# Shaping a nanobody against an XRE family regulator

The target is a transcriptional regulator of the XRE family, possibly just one domain of it. The binding site spans helices and adjoining loops, mixing hydrophobic and polar side chains.

Target sequence: MDKDLAHRNILSRFYQALDDLIAKKIIRGVNTYCRLYGIDRRNLTKQREDLSRSIFDVSWLVPLVSVYNISATWLLTGTGEMYT

Starting nanobody (VHH): QVQLVESGGGVVQPGRSLRLSCAASGSTSSIGFMGWYRQAPGKQRELVASILVLVGSTNYADSVKGRFTISRDNSKNTMYLQMNSLKPEDTAVYYCYALLRGGPTYDDDGGGAYWGQGTQVTVSS

Computed backbone of the complex, before any changes:
């Protein structure tokens, strides 16, 4: 498995899910996610600008699954539906 | 619908402790996130401690790390905030806050969530 590709694909799906939650008005914006879940907004923005960076913290994924019903399988593999 | 009721506030001297409780009722099995906000006079509400209900992960504001501990008793649908080494800067109305899984979060100041009515904590000598 290409570890760099898997890393970038998981992050791409993270940002896709976050954008979808915002588009559906489930979350007002990126700042809401960062403030609620203890994420440095600057780091989240930097990681988005270059998905190959290693600023990402795996804990950023957890609220998508535990609060927003995003599929862990979809986040990690891209298979199945985005929402559970 | 979820209802949140806070208790445990009061007036204490600096360096003392208080324990806040937030009892949740209604559709409590749908709660995915709980936390404590506080609002001092003339300031915006700030999130001081939170817990991801399904996984138990916690987060704290820098100003309270090492002094405050959030916990939850799932069997009683009650969240707690143990506040140790209290400082005058901790004086505020403390609000319990909850998000339902999959429910909207309308704005950065806690829109789209369930709020308690608040409990006053006053730290003064």
């Amino acid at each position: 498995m290409d570890k760099d590709l898997a890393h970038r694909n998981i992050l791409s799906r993270f940002y896709q899910a976050l954008d979808d939650l915002i588009a559906k008005k489930i979350i007002r914006g990126v700042n809401t996610y960062c403030r609620l879940y203890g994420i440095d907004r600057r780091n989240l923005t930097k990681q988005r600008e270059d998905l190959s960076r290693s600023i990402f913290d795996v804990s950023w994924l957890v609220p998508l699954v535990s609060v927003y019903n995003i599929s862990a399988t979809w986040l990690l593999t891209g298979t199945g539906e985005m929402y559970t | 619908q979820v209802q949140l009721v806070e208790s445990g506030g009061g007036v204490v001297q600096p360096g003392r402790s208080l324990r806040l409780s937030c009892a949740a009722s209604g559709s409590t099995s749908s709660i995915g996130f709980m936390g404590w906000y506080r609002q001092a006079p003339g300031k915006q509400r700030e999130l001081v401690a939170s817990i991801l209900v399904l996984v138990g992960s916690t987060n704290y504001a820098d100003s309270v790390k090492g002094r405050f501990t959030i916990s939850r008793d799932n069997s009683k649908n009650t969240m707690y905030l143990q506040m140790n080494s209290l400082k005058p800067e901790d004086t505020a109305v403390y609000y319990c806050y909850a998000l339902l899984r999959g429910g909207p979060t309308y704005d950065d100041d806690g829109g789209g969530a369930y709020w308690g009515q608040g409990t006053q904590v006053t730290v003064s000598s």

The site includes target Lys25 to Arg28, Arg35 to Gly38, and Val62 to Asn69. Numbering runs sequentially along each chain, with no antibody scheme. All structures and binding effects here come from computer models rather than measurements. Each variant is built on, and compared with, the baseline: the best design so far.

## CDR1 and CDR2 around target Tyr37

Binder Phe33 rests against target Leu36 and Tyr37. Does the replacement F33L favour or disfavour binding? It disfavours predicted binding. Leu33 keeps Tyr37 but loses Leu36, perhaps because its reach is shorter.

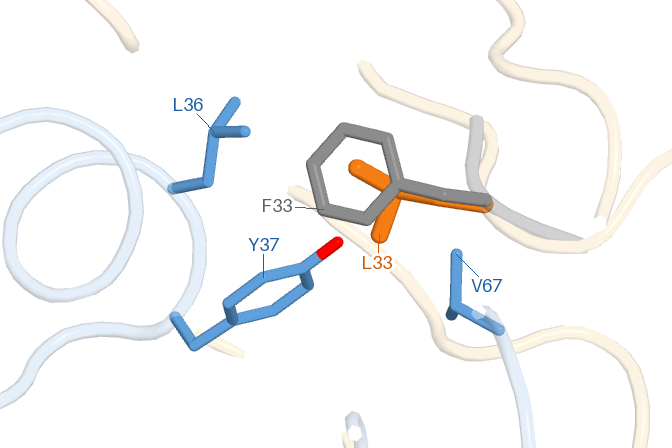
F33L beside target Leu36, Tyr37 and Val67, with the old side chain gray, the new one orange and target residues blue. Each close-up shows one of several predicted models, with close polar atoms joined by dashes; the description keeps to bonds found in a majority of the models.

Binder Leu52 touches target Tyr37, Val62 and Pro63. Does a variant pairing L52I with F33L outperform the baseline? Yes, it is predicted to, and both replacements carry forward. Ile52 trades target Val62 for Val67, and Leu33 reaches both Leu36 and Tyr37. Binder Ser50 gains a hydrogen bond to the target backbone at Leu36, as does binder Asn59 at Arg35 and Leu36. Since F33L alone hurts, the gain points to isoleucine, whose branched shape may seat CDR2 better.

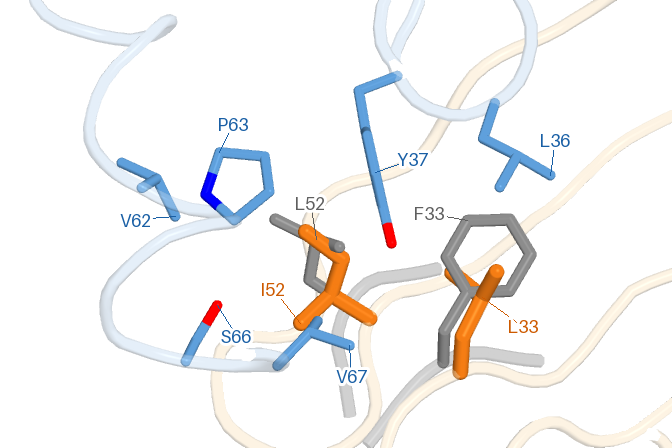
L52I and F33L among target Leu36, Tyr37, Pro63 and Val67.

Besides making those bonds, binder Asn59 lies against target Tyr37 and Gly38, while binder Gly103 grazes target Ile26. Would N59W with G103L help or hurt the interaction? They hurt badly in the prediction. No reliable binding arrangement emerges; either bulky side chain might crowd the interface.

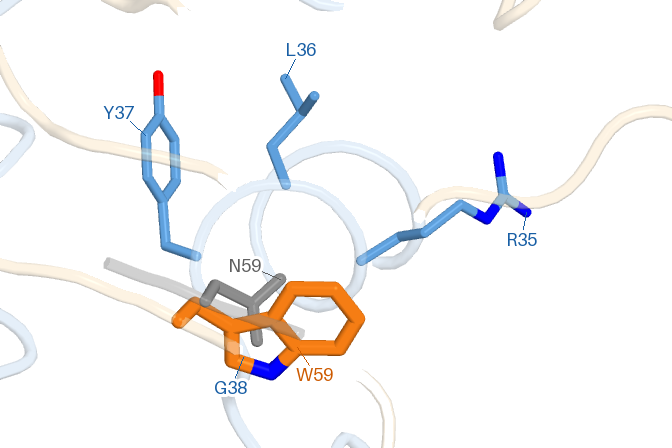
N59W beside target Arg35, Leu36, Tyr37 and Gly38.

Binder Ser50 bonds to the backbone of target Leu36, and Ile52 sits against target Tyr37, Pro63 and Val67. Do S50L and I52F together favour binding? They strongly disfavour modelled binding. The nanobody cannot be placed with confidence, possibly because both side chains need more room.

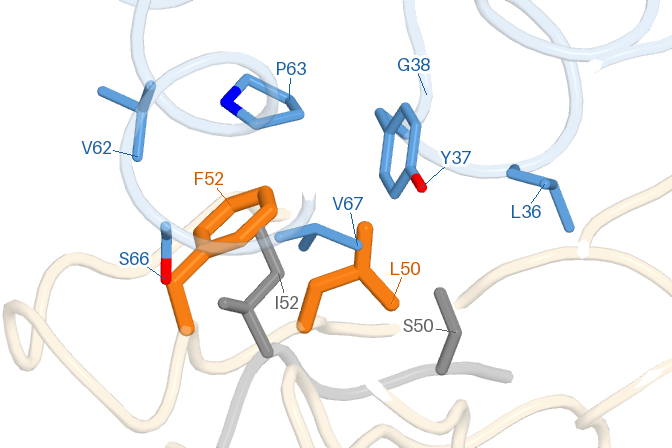
I52F and S50L near target Leu36, Tyr37, Pro63 and Val67.

I52V shortens that same isoleucine, and S57N replaces a serine that skims target Val62. Does this variant outperform the baseline? No, its computed binding is far weaker. Val52 retains only target Tyr37, while Asn57 still skims Val62. Binder Asn59 loses its bond to target Leu36, and binder Tyr106 leaves target Arg28. Valine may underfill the patch, although its effect is not isolated.

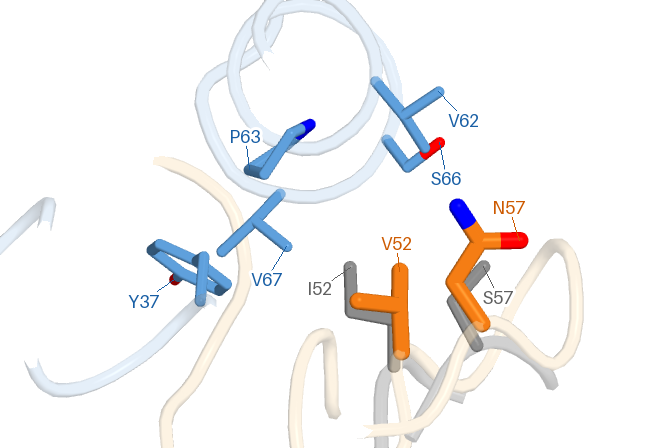
I52V and S57N facing target Tyr37, Val62, Pro63 and Val67.

Binder Gly32 only brushes target Val67, whereas Asn59 bonds to the target backbone. Would G32L with N59Q help or hurt? They are predicted to hurt greatly. With no dependable pose, the cause is uncertain: glutamine may be too long, or CDR1 may need glycine's flexibility.

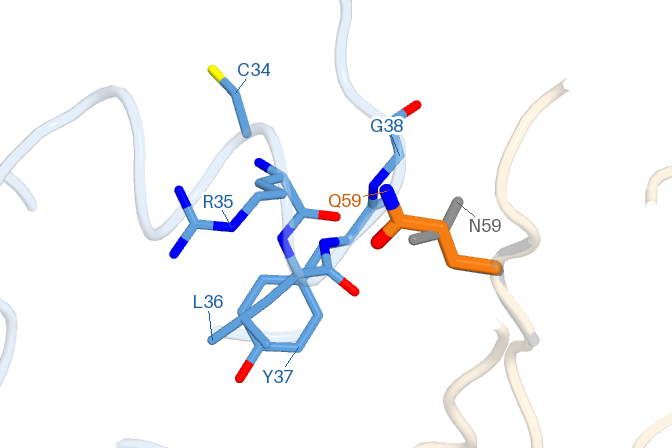
N59Q, with the variant laid onto the earlier design's pose, near target Arg35, Leu36 and Tyr37.

## CDR3 and the target loop around Ile26

Binder Pro104 makes only glancing contact with target Lys25 and Ile26. Does P104R favour or disfavour binding? It favours predicted binding and joins the baseline. Arg104 settles against both residues. Its long hydrocarbon stem probably supplies packing, and removing proline may also relax the loop.

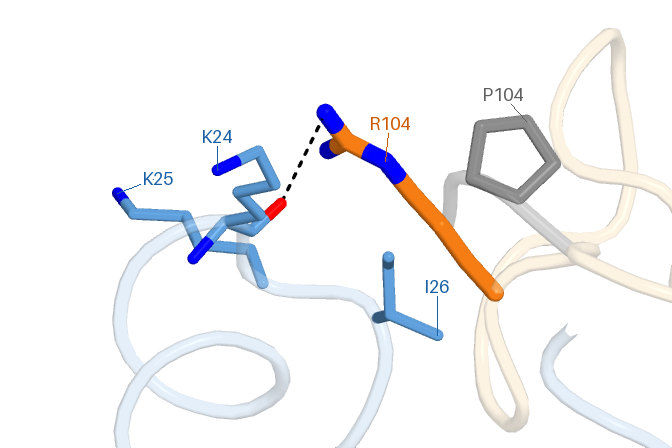
P104R beside target Lys24, Lys25 and Ile26.

Binder Ser57 now has no consistent partner, while Thr105 hydrogen-bonds to the backbone of target Ile26 and touches Thr32 and Tyr68. Does the S57Y and T105I variant outperform the baseline? No, they perform alike in the model, so the baseline stays. Tyr57 meets target Val62, but Ile105 merely grazes Lys24 and Lys25. Binder Tyr106 gains a backbone bond with target Lys25, and binder Asn59 leaves target Gly38. Gains and losses may cancel.

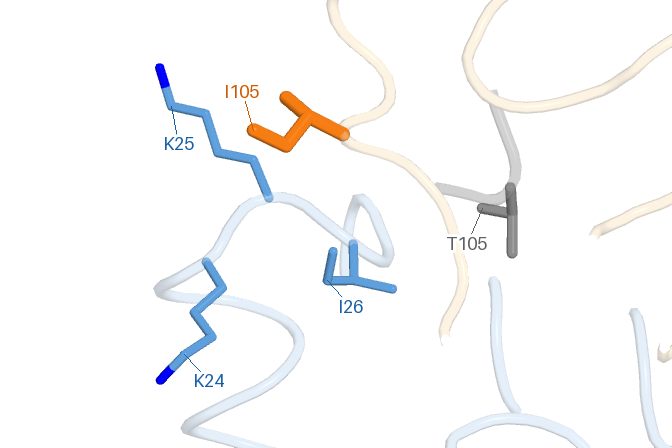
T105I, with the old binder laid onto the new pose, near target Lys24, Lys25 and Ile26.

Binder Ala113 makes no lasting contact with the target. Would A113S help or hurt? It helps predicted binding and is kept. Ser113 has no steady partner either, and binder Tyr106 loses its contact with target Ile27, so the contacts do not explain the gain.

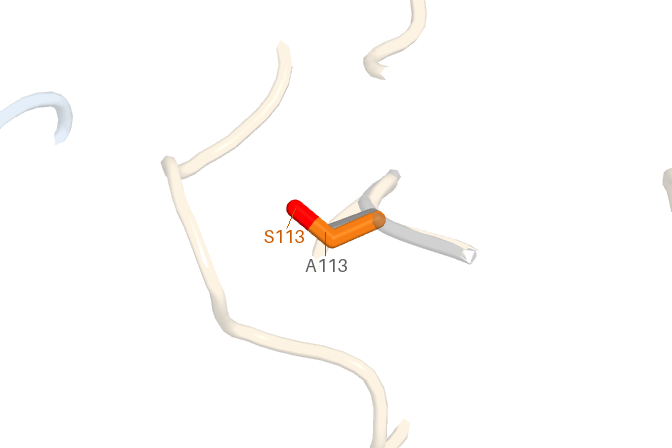
A113S, with no target residue close enough to draw.

Binder Gly103 lightly touches target Ile26 and Tyr68, and Arg104 lies along target Lys25 and Ile26. Do G103L and R104L together favour binding? They sharply disfavour computed binding. Leu103 reaches target Ile26 and Tyr83, but Leu104 scarcely meets the arginine's partners. Binder Thr105 and Tyr106 engage target Lys25, while Thr105 loses its backbone pairing with Ile26. Binder Leu33 and Leu99 also release target Leu36 and Tyr68, respectively, suggesting that a shifted loop unsettles the wider interface.

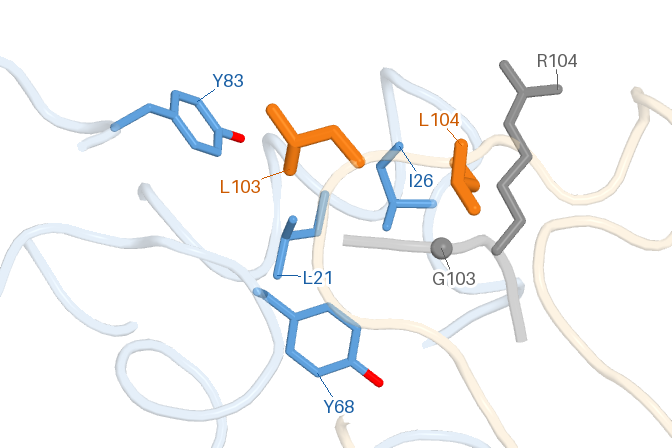
G103L and R104L, with the old binder laid onto the new pose, near target Ile26, Tyr68 and Tyr83.

## The patch between target Tyr37 and Val67

Binder Leu33 covers target Leu36 and Tyr37, and Ile52 spans target Tyr37, Pro63 and Val67. Does the L33M and I52Y variant outperform the baseline? No, it is predicted to fall far short. Met33 keeps the same partners, while Tyr52 leaves target Tyr37 and adds Val62 and Ser66. The binder's own Tyr37 and Leu47 gain contacts, but its Ser50 and Asn59 lose bonds to target Leu36 and Arg35, respectively, and its Leu54 leaves target Ser66. The large ring may displace CDR2.

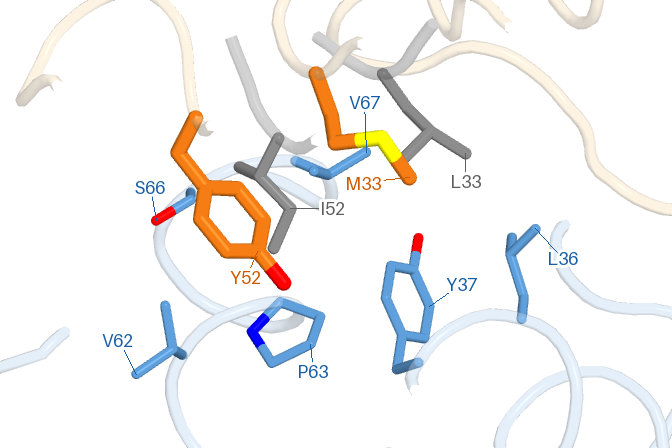
I52Y and L33M among target Leu36, Tyr37, Val62, Ser66 and Val67.

Would I52L alone, restoring the original residue against that patch, help or hurt? It hurts modelled binding severely. Leu52 holds target Tyr37 but loses Pro63 and Val67. Leucine and isoleucine are the same size, so the position of the branch probably decides the fit.

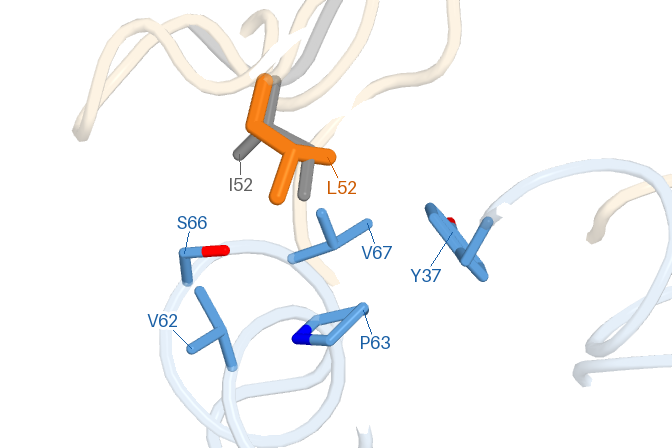
I52L facing target Tyr37, Pro63 and Val67.

## CDR1 and CDR3 around target Val67 and Tyr68

Binder Arg101 hydrogen-bonds to target Asn69 and the Ser66 backbone, while binder Tyr106 leans on target Arg28. Do R101H and Y106M favour or disfavour binding? Together they disfavour predicted binding. His101 keeps the Ser66 bond and touches target Val67 but loses Asn69. Met106 bonds to Arg28 through its own backbone. Either histidine's shorter reach or the lost aromatic packing could be responsible.

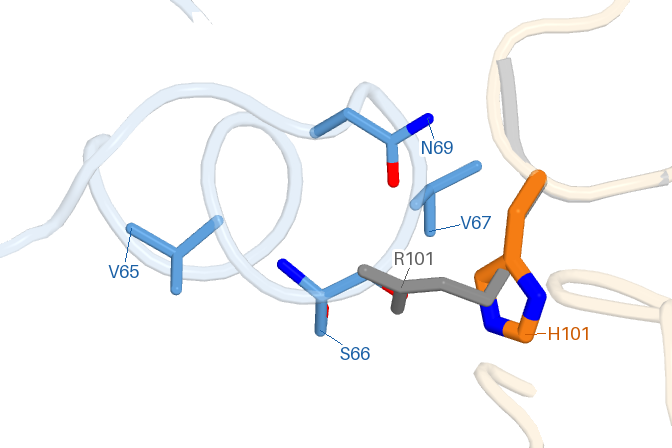
R101H beside target Ser66, Val67 and Asn69.

Binder Gly32 just reaches target Val67, and Leu33 rests on target Leu36 and Tyr37. Does the G32T and L33V variant outperform the baseline? No, it underperforms in the prediction. Both new residues contact Val67, Val33 keeps leucine's partners, and binder Thr105 bonds to target Tyr68. However, binder Gly102 loses its backbone bond with Val67, which may outweigh these additions.

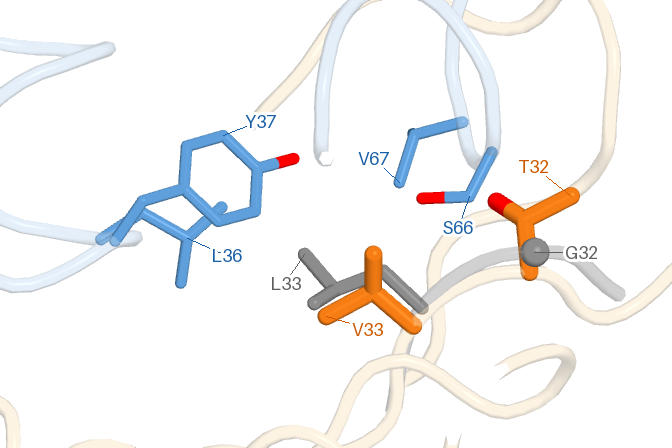
L33V and G32T near target Leu36, Tyr37 and Val67.

Binder Thr105 bonds to the backbone of target Ile26 and now touches Ile27, while Leu33 still covers target Leu36 and Tyr37. Would L33W with T105V help or hurt? They are predicted to help, and both enter the baseline. Trp33 adds target Val67. Val105 preserves the backbone pairing and Ile27 contact while adding target Leu36 and Tyr68. Binder Ser50 and Asn59 lose their bonds to the target backbone, so the pair's broader hydrophobic packing apparently more than compensates.

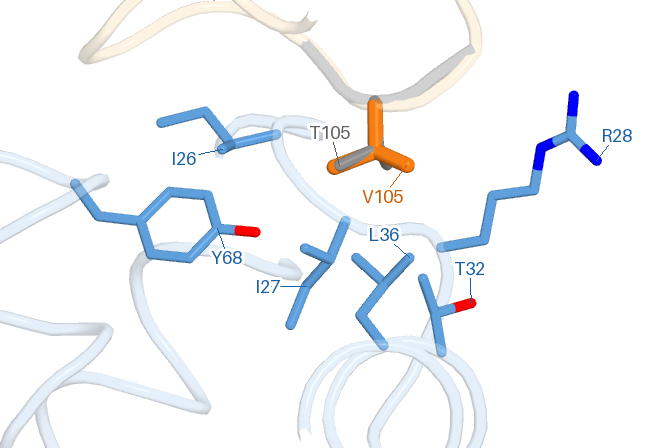
T105V among target Ile26, Ile27, Leu36 and Tyr68.

Binder Leu99 presses against target Tyr68. Does L99V favour or disfavour binding? It strongly disfavours computed binding. Val99 misses Tyr68 and only brushes target Val67. Binder Ile52 also loses Val67, although binder Tyr106 gains target Lys25 and Ile27. Valine is probably too short to reach the tyrosine ring.

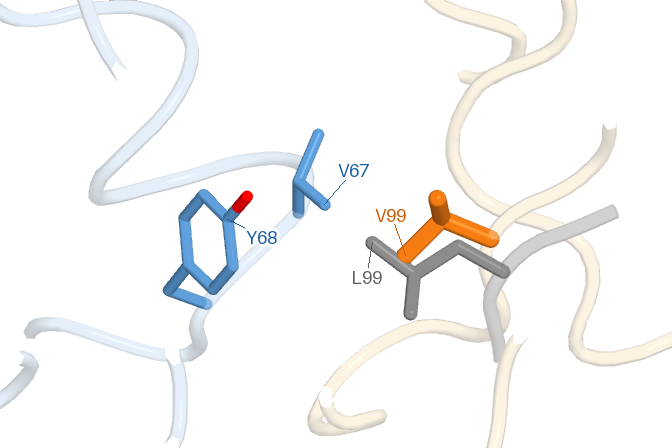
L99V beside target Val67 and Tyr68.

## The whole interface

The best design carries F33W, L52I, P104R, T105V and A113S relative to the start. Its predicted binding is far better, and its interface is confidently modelled.

Final sequence: QVQLVESGGGVVQPGRSLRLSCAASGSTSSIGWMGWYRQAPGKQRELVASIIVLVGSTNYADSVKGRFTISRDNSKNTMYLQMNSLKPEDTAVYYCYALLRGGRVYDDDGGGSYWGQGTQVTVSS

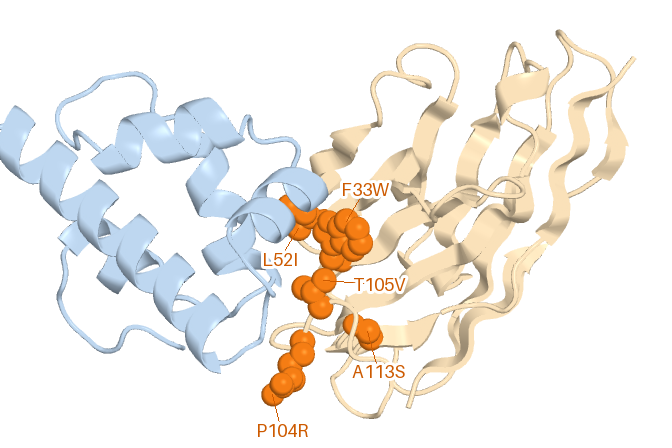
The final complex, with the target pale blue, the binder pale orange and side chains that differ from the start as orange spheres.

The predictions favour closely fitted hydrophobic side chains. The clearest case is binder Ile52 against target Tyr37, Pro63 and Val67: leucine fares worse, as do paired variants containing valine, phenylalanine or tyrosine. Binder position 99 prefers leucine's reach toward target Tyr68. Trp33 and Val105, favoured as a pair, together cover target Ile27, Leu36, Tyr37, Val67 and Tyr68. Binder Leu47 and Leu54 add packing against target Leu36 and Ser66.

In CDR3, the models favour arginine at 104 along target Lys25 and Ile26 and, for unclear reasons, serine at 113. They also favour keeping the backbone bonds from binder Gly102 to target Val67 and from binder position 105 to target Ile26. They argue against shortening Leu99 or reshaping Ile52 and, on the evidence of paired replacements only, against adding bulk at binder positions 32, 50, 59 and 103.